The nanobody covered a largely helical surface of 14-3-3-like protein GF14 phi, from a flowering plant, where charged and nonpolar side chains lay close together. All structures and binding outcomes here came from prediction, not experiment.

Target: MAPSVKQTREDLICKAKLAEKAERYDDMVKFMEKIAVTCSGNLTVEERNLFASSFKSVIGTRRMAWRIVSSIGKKDESDGKEQQSEIARDYLTEIEIELTEICERILKLLDQKLIPAAKDADSKVSYLKLKGDYYRYMAEYMVGSERKDAAENTLKTYKAAQDIATKELTPASHLRLGLVLNFSVFYYEILNSSDKACALAKEAFEAAVSEMEGAEGDESFADSAMIIQLLRDNLKLWTGEDEDEIMEPSE

Starting nanobody: EVQLVESGGGLVQPGGSLRLSCAASGFTLRNLDSAWFRQAPGKEREFVAESNIDGRTRYGASVVGRFTMSRDDSKNTVYLQMNSLRAEDTAVYYCAAGPDFRSLGGLGYWGQGTLVTVSS

The two are predicted to dock like this:
Amino acid sequence: MAPSVKQTREDLICKAKLAEKAERYDDMVKFMEKIAVTCSGNLTVEERNLFASSFKSVIGTRRMAWRIVSSIGKKDESDGKEQQSEIARDYLTEIEIELTEICERILKLLDQKLIPAAKDADSKVSYLKLKGDYYRYMAEYMVGSERKDAAENTLKTYKAAQDIATKELTPASHLRLGLVLNFSVFYYEILNSSDKACALAKEAFEAAVSEMEGAEGDESFADSAMIIQLLRDNLKLWTGEDEDEIMEPSE
Amino acid sequence: EVQLVESGGGLVQPGGSLRLSCAASGFTLRNLDSAWFRQAPGKEREFVAESNIDGRTRYGASVVGRFTMSRDDSKNTVYLQMNSLRAEDTAVYYCAAGPDFRSLGGLGYWGQGTLVTVSS
């Protein structure tokens, strides 16, 4: 490797970490994209984590903004505030454009650089999970045929990741568990299939707990234990009773 | 700074009541899903209650009928009203909120927890 290429990669990693600490997440994404392109998608584990973290940061604020503005607009419409409802809808469209741009940006990098360069099961599952995650985020705000297409791509991508994870990773693998967690959330929140969500989460939870018997306190399972807790939390939520009689405080 | 802060925990006698608060700073709780969880000493964390964006609430089987979740948007706070408390309700209670606190890699916030002790 030529010294200038190696030096550039090290400098970009340093800048990405500085951008993260400085909360300049758009810059952080830019640096991680340069690494993905410059290294032909061959990222280390640390670089893969920084790449995912950078996009999580930029998409997260838009997803939150979308939910807030969407809810305000629905309330304005319900209250008969037509001008305010129209303004909220217009602004929501601007947020949706930003959401789509971010999702397409990471999906392009995944398809063109990261997935083709992935050689081991860990990388393949990680990148396919990310690809599924960003199609799922598109399905959150899209409607009609666009939503159907995003959901179909989510399902296809998560299934491809699951096929690899089931074959090559153990039940207690944090990568396998993280995939199942998000896949079950997709079934529940996007496909409205609580039966499939619960079945998937329960099977993974039980298999992982069985593998981890007698290994309490093993630091190699710390990430897995956290995800198992989230699976358990979701199962309790999804199988719990609905209680619609609770009143909100007056405004 | 973005955070959730629980408060209102403490020592209470069996049959008593407590009201827990979860106040958000740096973002608005209005129109977000939010939930309460708890973890008793030596036990696994369990779901207690959820309030989703459309106003529906859900409760864990062990607390349904005794606990009530509500919110006050003007104070950017969600509440857990706990009535008819029992010794088995002793736990650290955690609040969570956000667009995606149920998935890995999603955007969600969790508080540090507040201790509730039910004991004579």

Residues are numbered sequentially along each chain, not by an antibody scheme. At the start, the binder's CDR3 reached from the target's Arg63 and Met64 to Asn182 and Leu237. CDR1 lay against Met64 and Ser71, while CDR2 and the framework covered the C-terminal region. Each mutant was built on, and compared with, the best design so far, called the incumbent.

## Mutant 1: T28N, G55R

For binding to the target, T28N with G55R was predicted to be beneficial. In the binder, Thr28 of CDR1 had grazed the target's Ile68, and Gly55 of CDR2 its Glu248. Neither replacement held a steady contact, so the contacts did not explain the gain, though arginine might suit the target's acidic tail. Both swaps were kept.

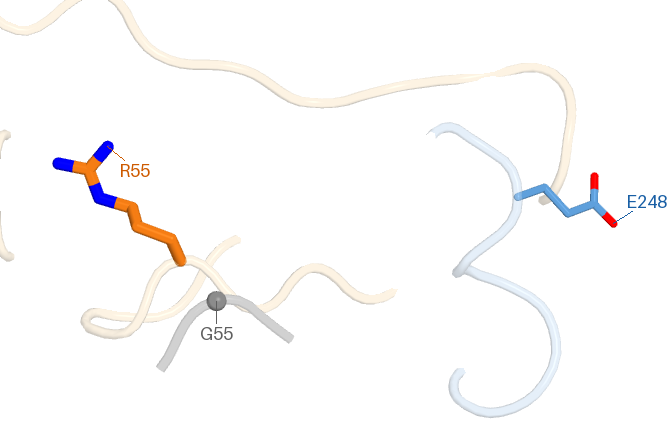
G55R beside the target's Glu248, with the old side chain gray, the new one orange and target residues blue. The close-ups each come from a single predicted structure, whose polar contacts are dashed; only those that persist from model to model count as bonds in the text.

## Mutant 2: L29I, S103T

With L29I and S103T, predicted affinity rose. Binder position 29 had no stable contact before or after. In CDR3, Ser103 had only skimmed the target, whereas Thr103, with its extra methyl group, packed against the target's Asn182 and Val185. The binder's Arg55 also formed a salt bridge and a backbone hydrogen bond with Glu248. Either gain could have contributed, and this mutant became the incumbent.

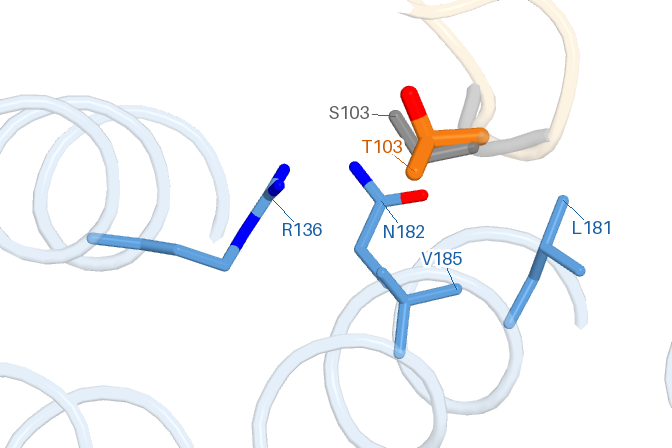
S103T with the target's Arg136, Leu181, Asn182 and Val185.

## Mutant 3: R102L, T103S

Binding was modelled for R102L with T103S, which hurt it badly. The binder's Arg102 had lain against the target's Leu237 and made a backbone hydrogen bond to Asn234, while Thr103 touched Asn182 and Val185. The mutant could not be placed reliably, leaving its contacts unknown. Losing a long, charged side chain near acidic target residues was one possible cause. Both swaps were dropped.

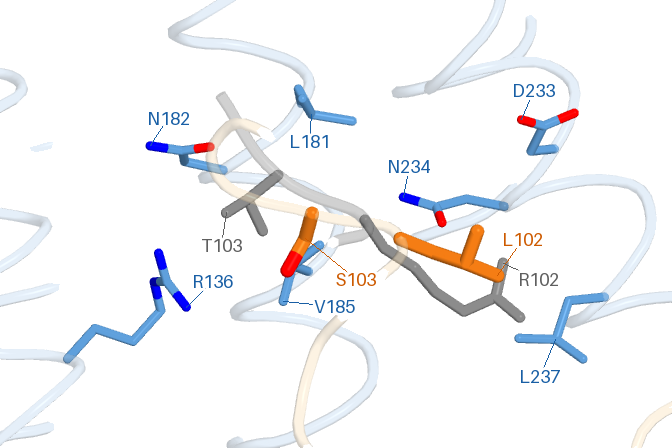
R102L and T103S with the target's Asn182, Val185, Asn234 and Leu237.

## Mutant 4: L32F, N52T, P99F

The L32F, N52T and P99F changes together greatly weakened computed binding. The binder's Phe32 met the target's Met64, as leucine had, and position 52 still lacked a steady partner. Phe99 kept proline's packing on Met64 and Arg67 and added Arg63, but the backbone hydrogen bond to Arg67 went, as did the one from the binder's Leu104 to Lys129. The new rings may have displaced CDR3. The incumbent stayed.

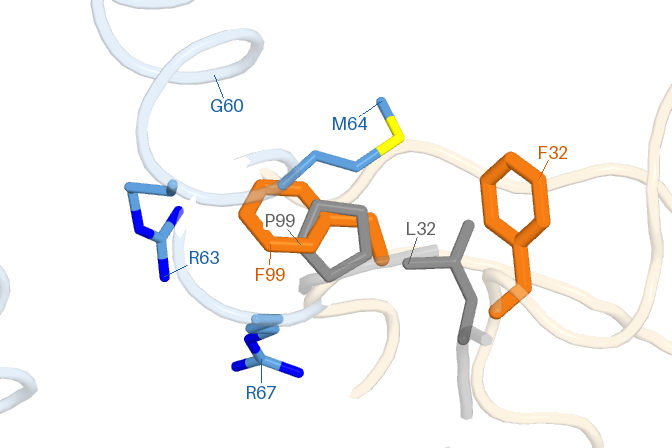
P99F and L32F with the target's Arg63, Met64 and Arg67.

## Mutant 5: R30Y, R56G, L104I

The R30Y, R56G and L104I variant showed better predicted binding. In CDR1, Arg30 had no steady partner, but Tyr30 rested on the target's Ile68 and Ile72, a nonpolar patch suited to a ring. Gly56 gave up arginine's contact with the target's Met247. Ile104 preserved the backbone hydrogen bonds to Lys129 and Asn182, and packed on Gly178 and Leu181 where leucine had met Lys129, Gly178 and Ile227. No swap could be credited alone, and all were carried forward.

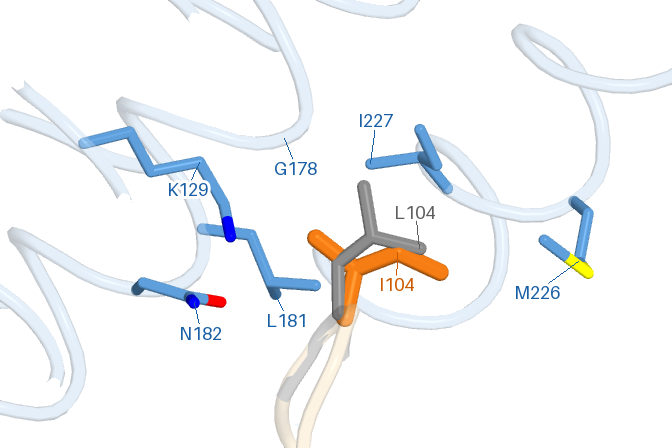
L104I with the target's Lys129, Gly178, Leu181, Asn182 and Ile227.

## Mutant 6: P99L, I104F

With P99L and I104F in place, predicted binding fell sharply. The binder's Leu99 lost proline's packing and hydrogen bond with the target's Arg67. Phe104 kept its backbone bonds but traded Leu181 for Lys129 and Ile227. The binder's Asp100 lost its salt bridge to Arg136 and sat near the like-charged Glu140, suggesting an unfavorable loop rearrangement. Neither swap was retained.

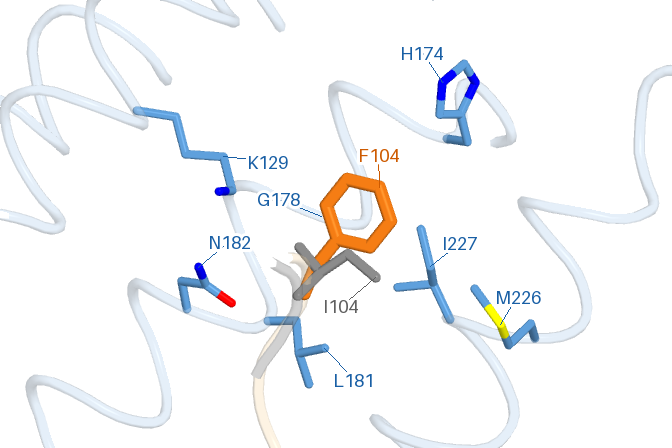
I104F with the target's Lys129, Gly178, Leu181, Asn182 and Ile227.

## Mutant 7: T103M, L107D

For binding, T103M with L107D was computed to be highly detrimental. The binder's Met103 added the target's Arg136 to threonine's contacts. Asp107, also in CDR3, gained a salt bridge to Arg63 but gave up leucine's packing on Met64, and Pro99 lost its hydrogen bond to Arg67. The new charge pair apparently did not make up for these losses, and the incumbent held.

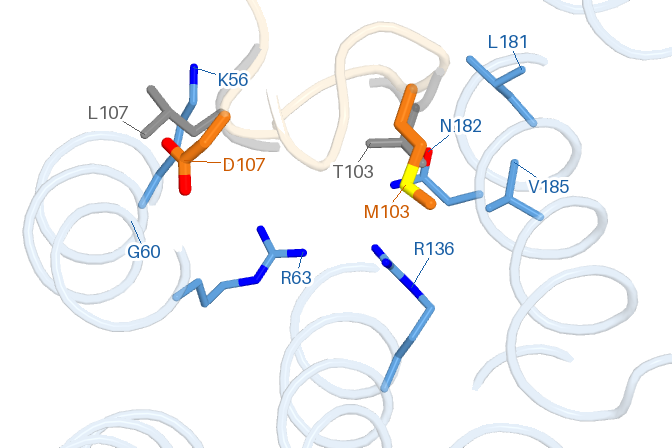
T103M and L107D with the target's Gly60, Arg63, Arg136, Asn182 and Val185.

## Mutant 8: T103A, G105L

With T103A and G105L, modelled affinity dropped steeply. The binder's Ala103 only brushed the target's Asn182 and Val185, and Leu105, like glycine, made little contact with Lys56 and Tyr137. The binder's Asp100 and Ile104 lost their hydrogen bonds to Tyr137 and Lys129, respectively. The loop may have needed glycine's backbone freedom, although the swaps were not separated. Both were discarded.

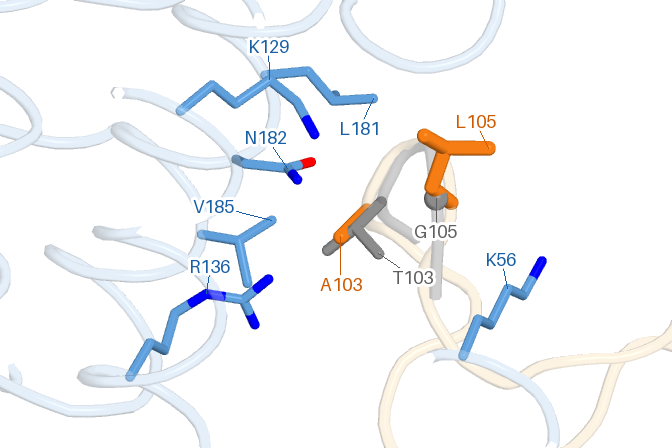
T103A and G105L with the target's Lys56, Lys129, Asn182 and Val185.

## Mutant 9: D100P, T103R, G105D

Binding was predicted for D100P, T103R and G105D, which together harmed it severely. The binder's Asp100 had formed salt bridges with the target's Arg63 and Arg136 and a hydrogen bond with Tyr137, which proline's side chain cannot do. Arg103 put a positive charge where threonine had met Asn182 and Val185, and Asp105 replaced a flexible glycine. No dependable binding arrangement emerged, so these explanations remained tentative. The incumbent stood.

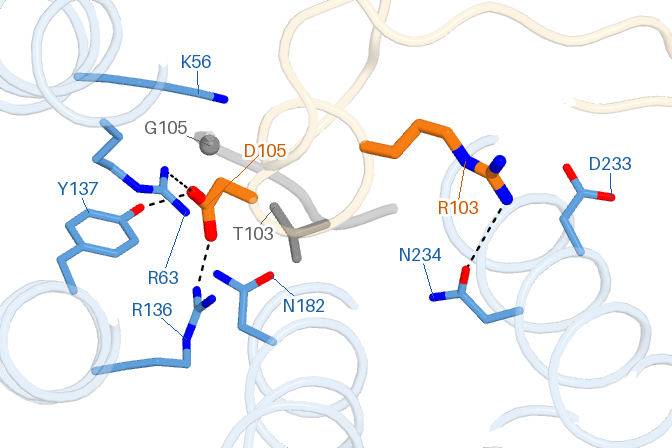
T103R and G105D with the target's Lys56, Arg136, Tyr137 and Asn182.

## Mutant 10: P99D, D100Y

The P99D and D100Y changes sharply reduced expected binding. The binder's Asp99 scarcely reached the target's Arg63, Met64 and Arg67, where proline had packed, and Tyr100 merely grazed Arg67, without aspartate's salt bridges. The whole binder shifted, and its Asn31 left Ser71. Moving the negative charge one position earlier evidently failed to reproduce the pairing, and the mutant was set aside.

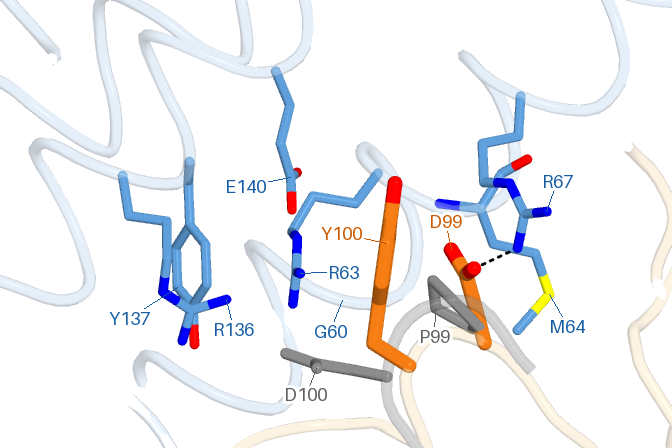
P99D and D100Y with the target's Arg63, Met64, Arg67, Arg136 and Tyr137.

## Mutant 11: L32F, T103S

The L32F and T103S variant showed much poorer computed binding. The binder's Phe32 kept the target's Met64 and Arg67 and added Ile68, but nearby Tyr30 lost Ile72 and Asn31 stopped packing on Ser71. Ser103 gave up threonine's closer fit against Asn182 and Val185. Crowding in CDR1 was a plausible cause, as this was another setback involving Phe32. The incumbent was unchanged.

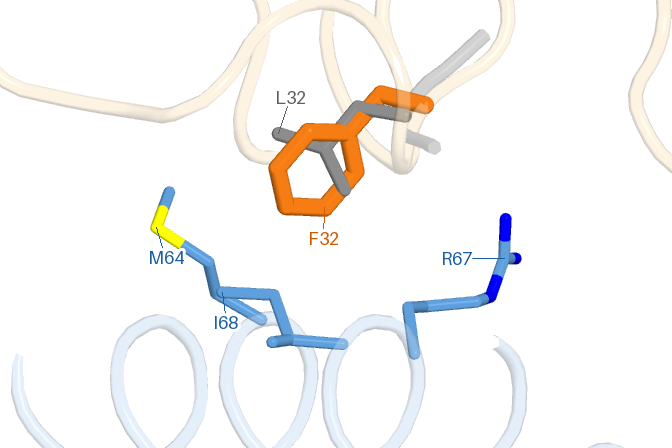
L32F with the target's Met64, Arg67 and Ile68.

## Mutant 12: E50R, Y109Q

With E50R and Y109Q in place, predicted binding fell a long way. In CDR2, Arg50 lay against the target's Leu237 just as glutamate had, while Gln109 in CDR3 lost tyrosine's faint touch on Met64. The binder's Asp100 also lost its hydrogen bond to Tyr137. These modest differences did little to explain so large a drop. Neither swap was kept.

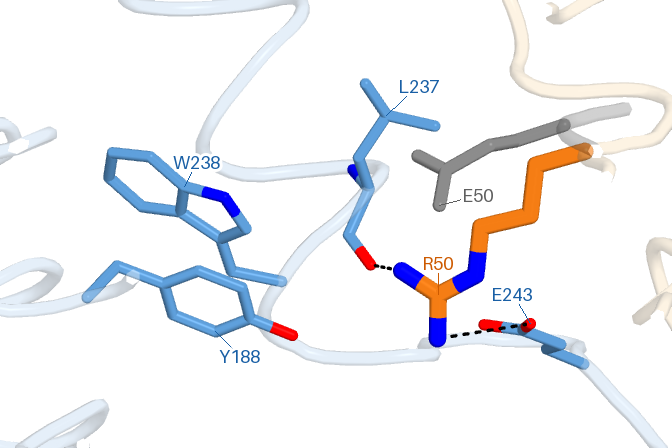
E50R with the target's Tyr188, Leu237, Trp238 and Glu243.

## Mutant 13: Y30F, R102Y, L107I

For binding, the combination of Y30F, R102Y and L107I was predicted to be very damaging. The binder's Phe30 did not hold the target's Ile68 and Ile72. Tyr102 kept the backbone bond to Asn234 but left Leu237 for Val185 and a hydrogen bond to Glu189. Ile107 traded Met64 for Lys56. Each swap gave up nonpolar packing, so any could have contributed. The incumbent remained.

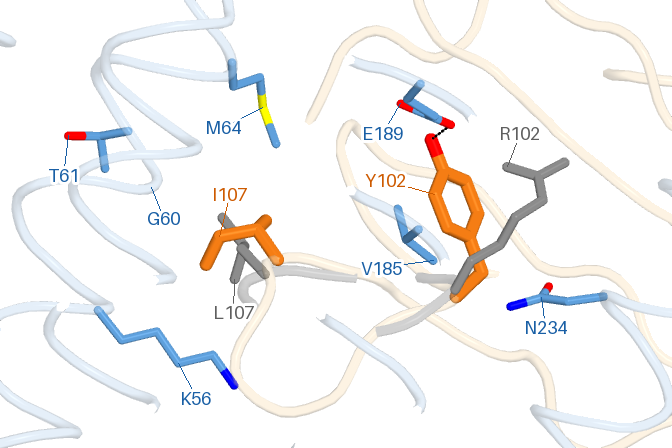
R102Y and L107I with the target's Lys56, Met64, Val185, Glu189 and Asn234.

## Mutant 14: L32F, T103R, L107A

With L32F, T103R and L107A, computed affinity plunged. The mutant had no trustworthy position on the target, so its contacts could not be read. The swaps altered both binder leucines that touched the target's Met64 and put a long cation where threonine had sat, near the target's Arg136. Poor fit and repulsion were both possible. All were dropped.

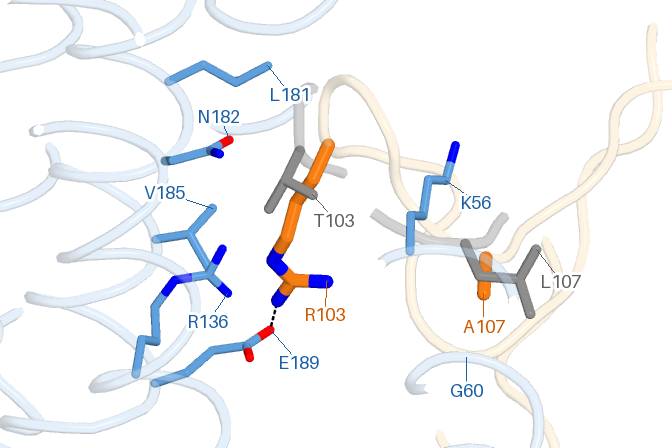
T103R and L107A with the target's Gly60, Arg136, Asn182 and Val185.

## Mutant 15: S34A, A97S, T103S

Binding was modelled for S34A, A97S and T103S, which helped it. Binder positions 34 and 97 made no steady target contact before or after, and Ser103 only skimmed Asn182 and Val185. The binder's Asn31 gained packing on Ile68 and Ile72, and Phe47 on Lys236, while Tyr30 lost Ile72 and Asp100 lost Arg136 and Tyr137. This exchange did not clearly explain the gain, and indirect effects on loop shape were possible. Serine at 103 could evidently be tolerated, which pointed toward its companion swaps in mutants 3 and 11. All the swaps were kept.

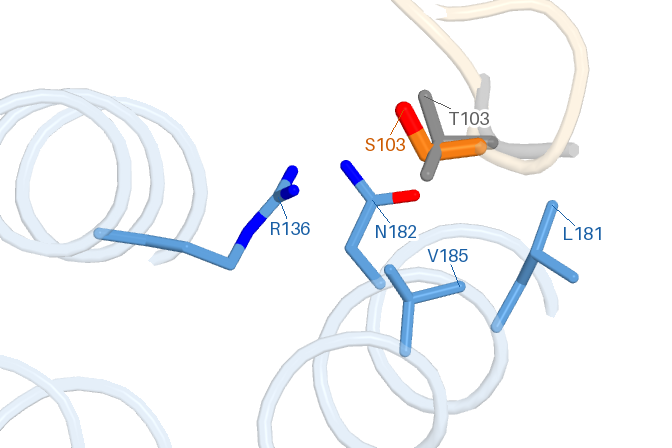
T103S with the target's Arg136, Leu181, Asn182 and Val185.

## The resulting design

Mutant 15 was the best overall, with a confidently modelled interface and far better predicted binding than the start. It carried T28N, L29I, R30Y, S34A, G55R, R56G, A97S and L104I, with position 103 back to serine.

Final nanobody: EVQLVESGGGLVQPGGSLRLSCAASGFNIYNLDAAWFRQAPGKEREFVAESNIDRGTRYGASVVGRFTMSRDDSKNTVYLQMNSLRAEDTAVYYCASGPDFRSIGGLGYWGQGTLVTVSS

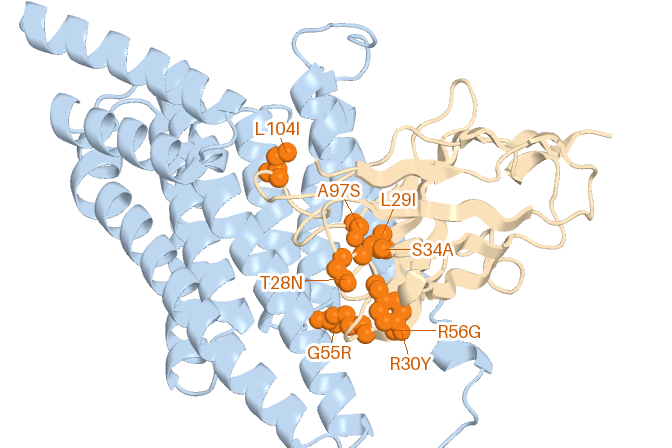
The whole final complex, with the target pale blue, the binder pale orange and side chains that differ from the start as orange spheres.

## What the target wanted

The predictions favored a CDR3 close to the original. Its Pro99 packed on the target's Arg63 and Met64, acidic Asp100 paired with Arg63, and Arg102 and aliphatic Ile104 made backbone hydrogen bonds to Asn234 and Asn182. Position 103 suited a small hydroxyl-bearing residue, with glycine at 105 and leucine at 107.

In CDR1, the models favored Phe27 and Leu32 against the target's Met64, and polar Asn31 bonding to Ser71 and Lys75. Toward the target's acidic C-terminal region, the binder's Arg45 and Arg58 paired with Asp233 and Asp242, and Phe47 and Glu50 covered Leu237, although the framework residues and Arg58 were never varied.

The predictions argued against phenylalanine at binder position 32, long side chains at 103, charge reversal at 50, and replacing Pro99, Asp100, Arg102, Gly105 or Leu107. Every mutant combined swaps, so these cautions apply to the combinations tried and only tentatively to single residues.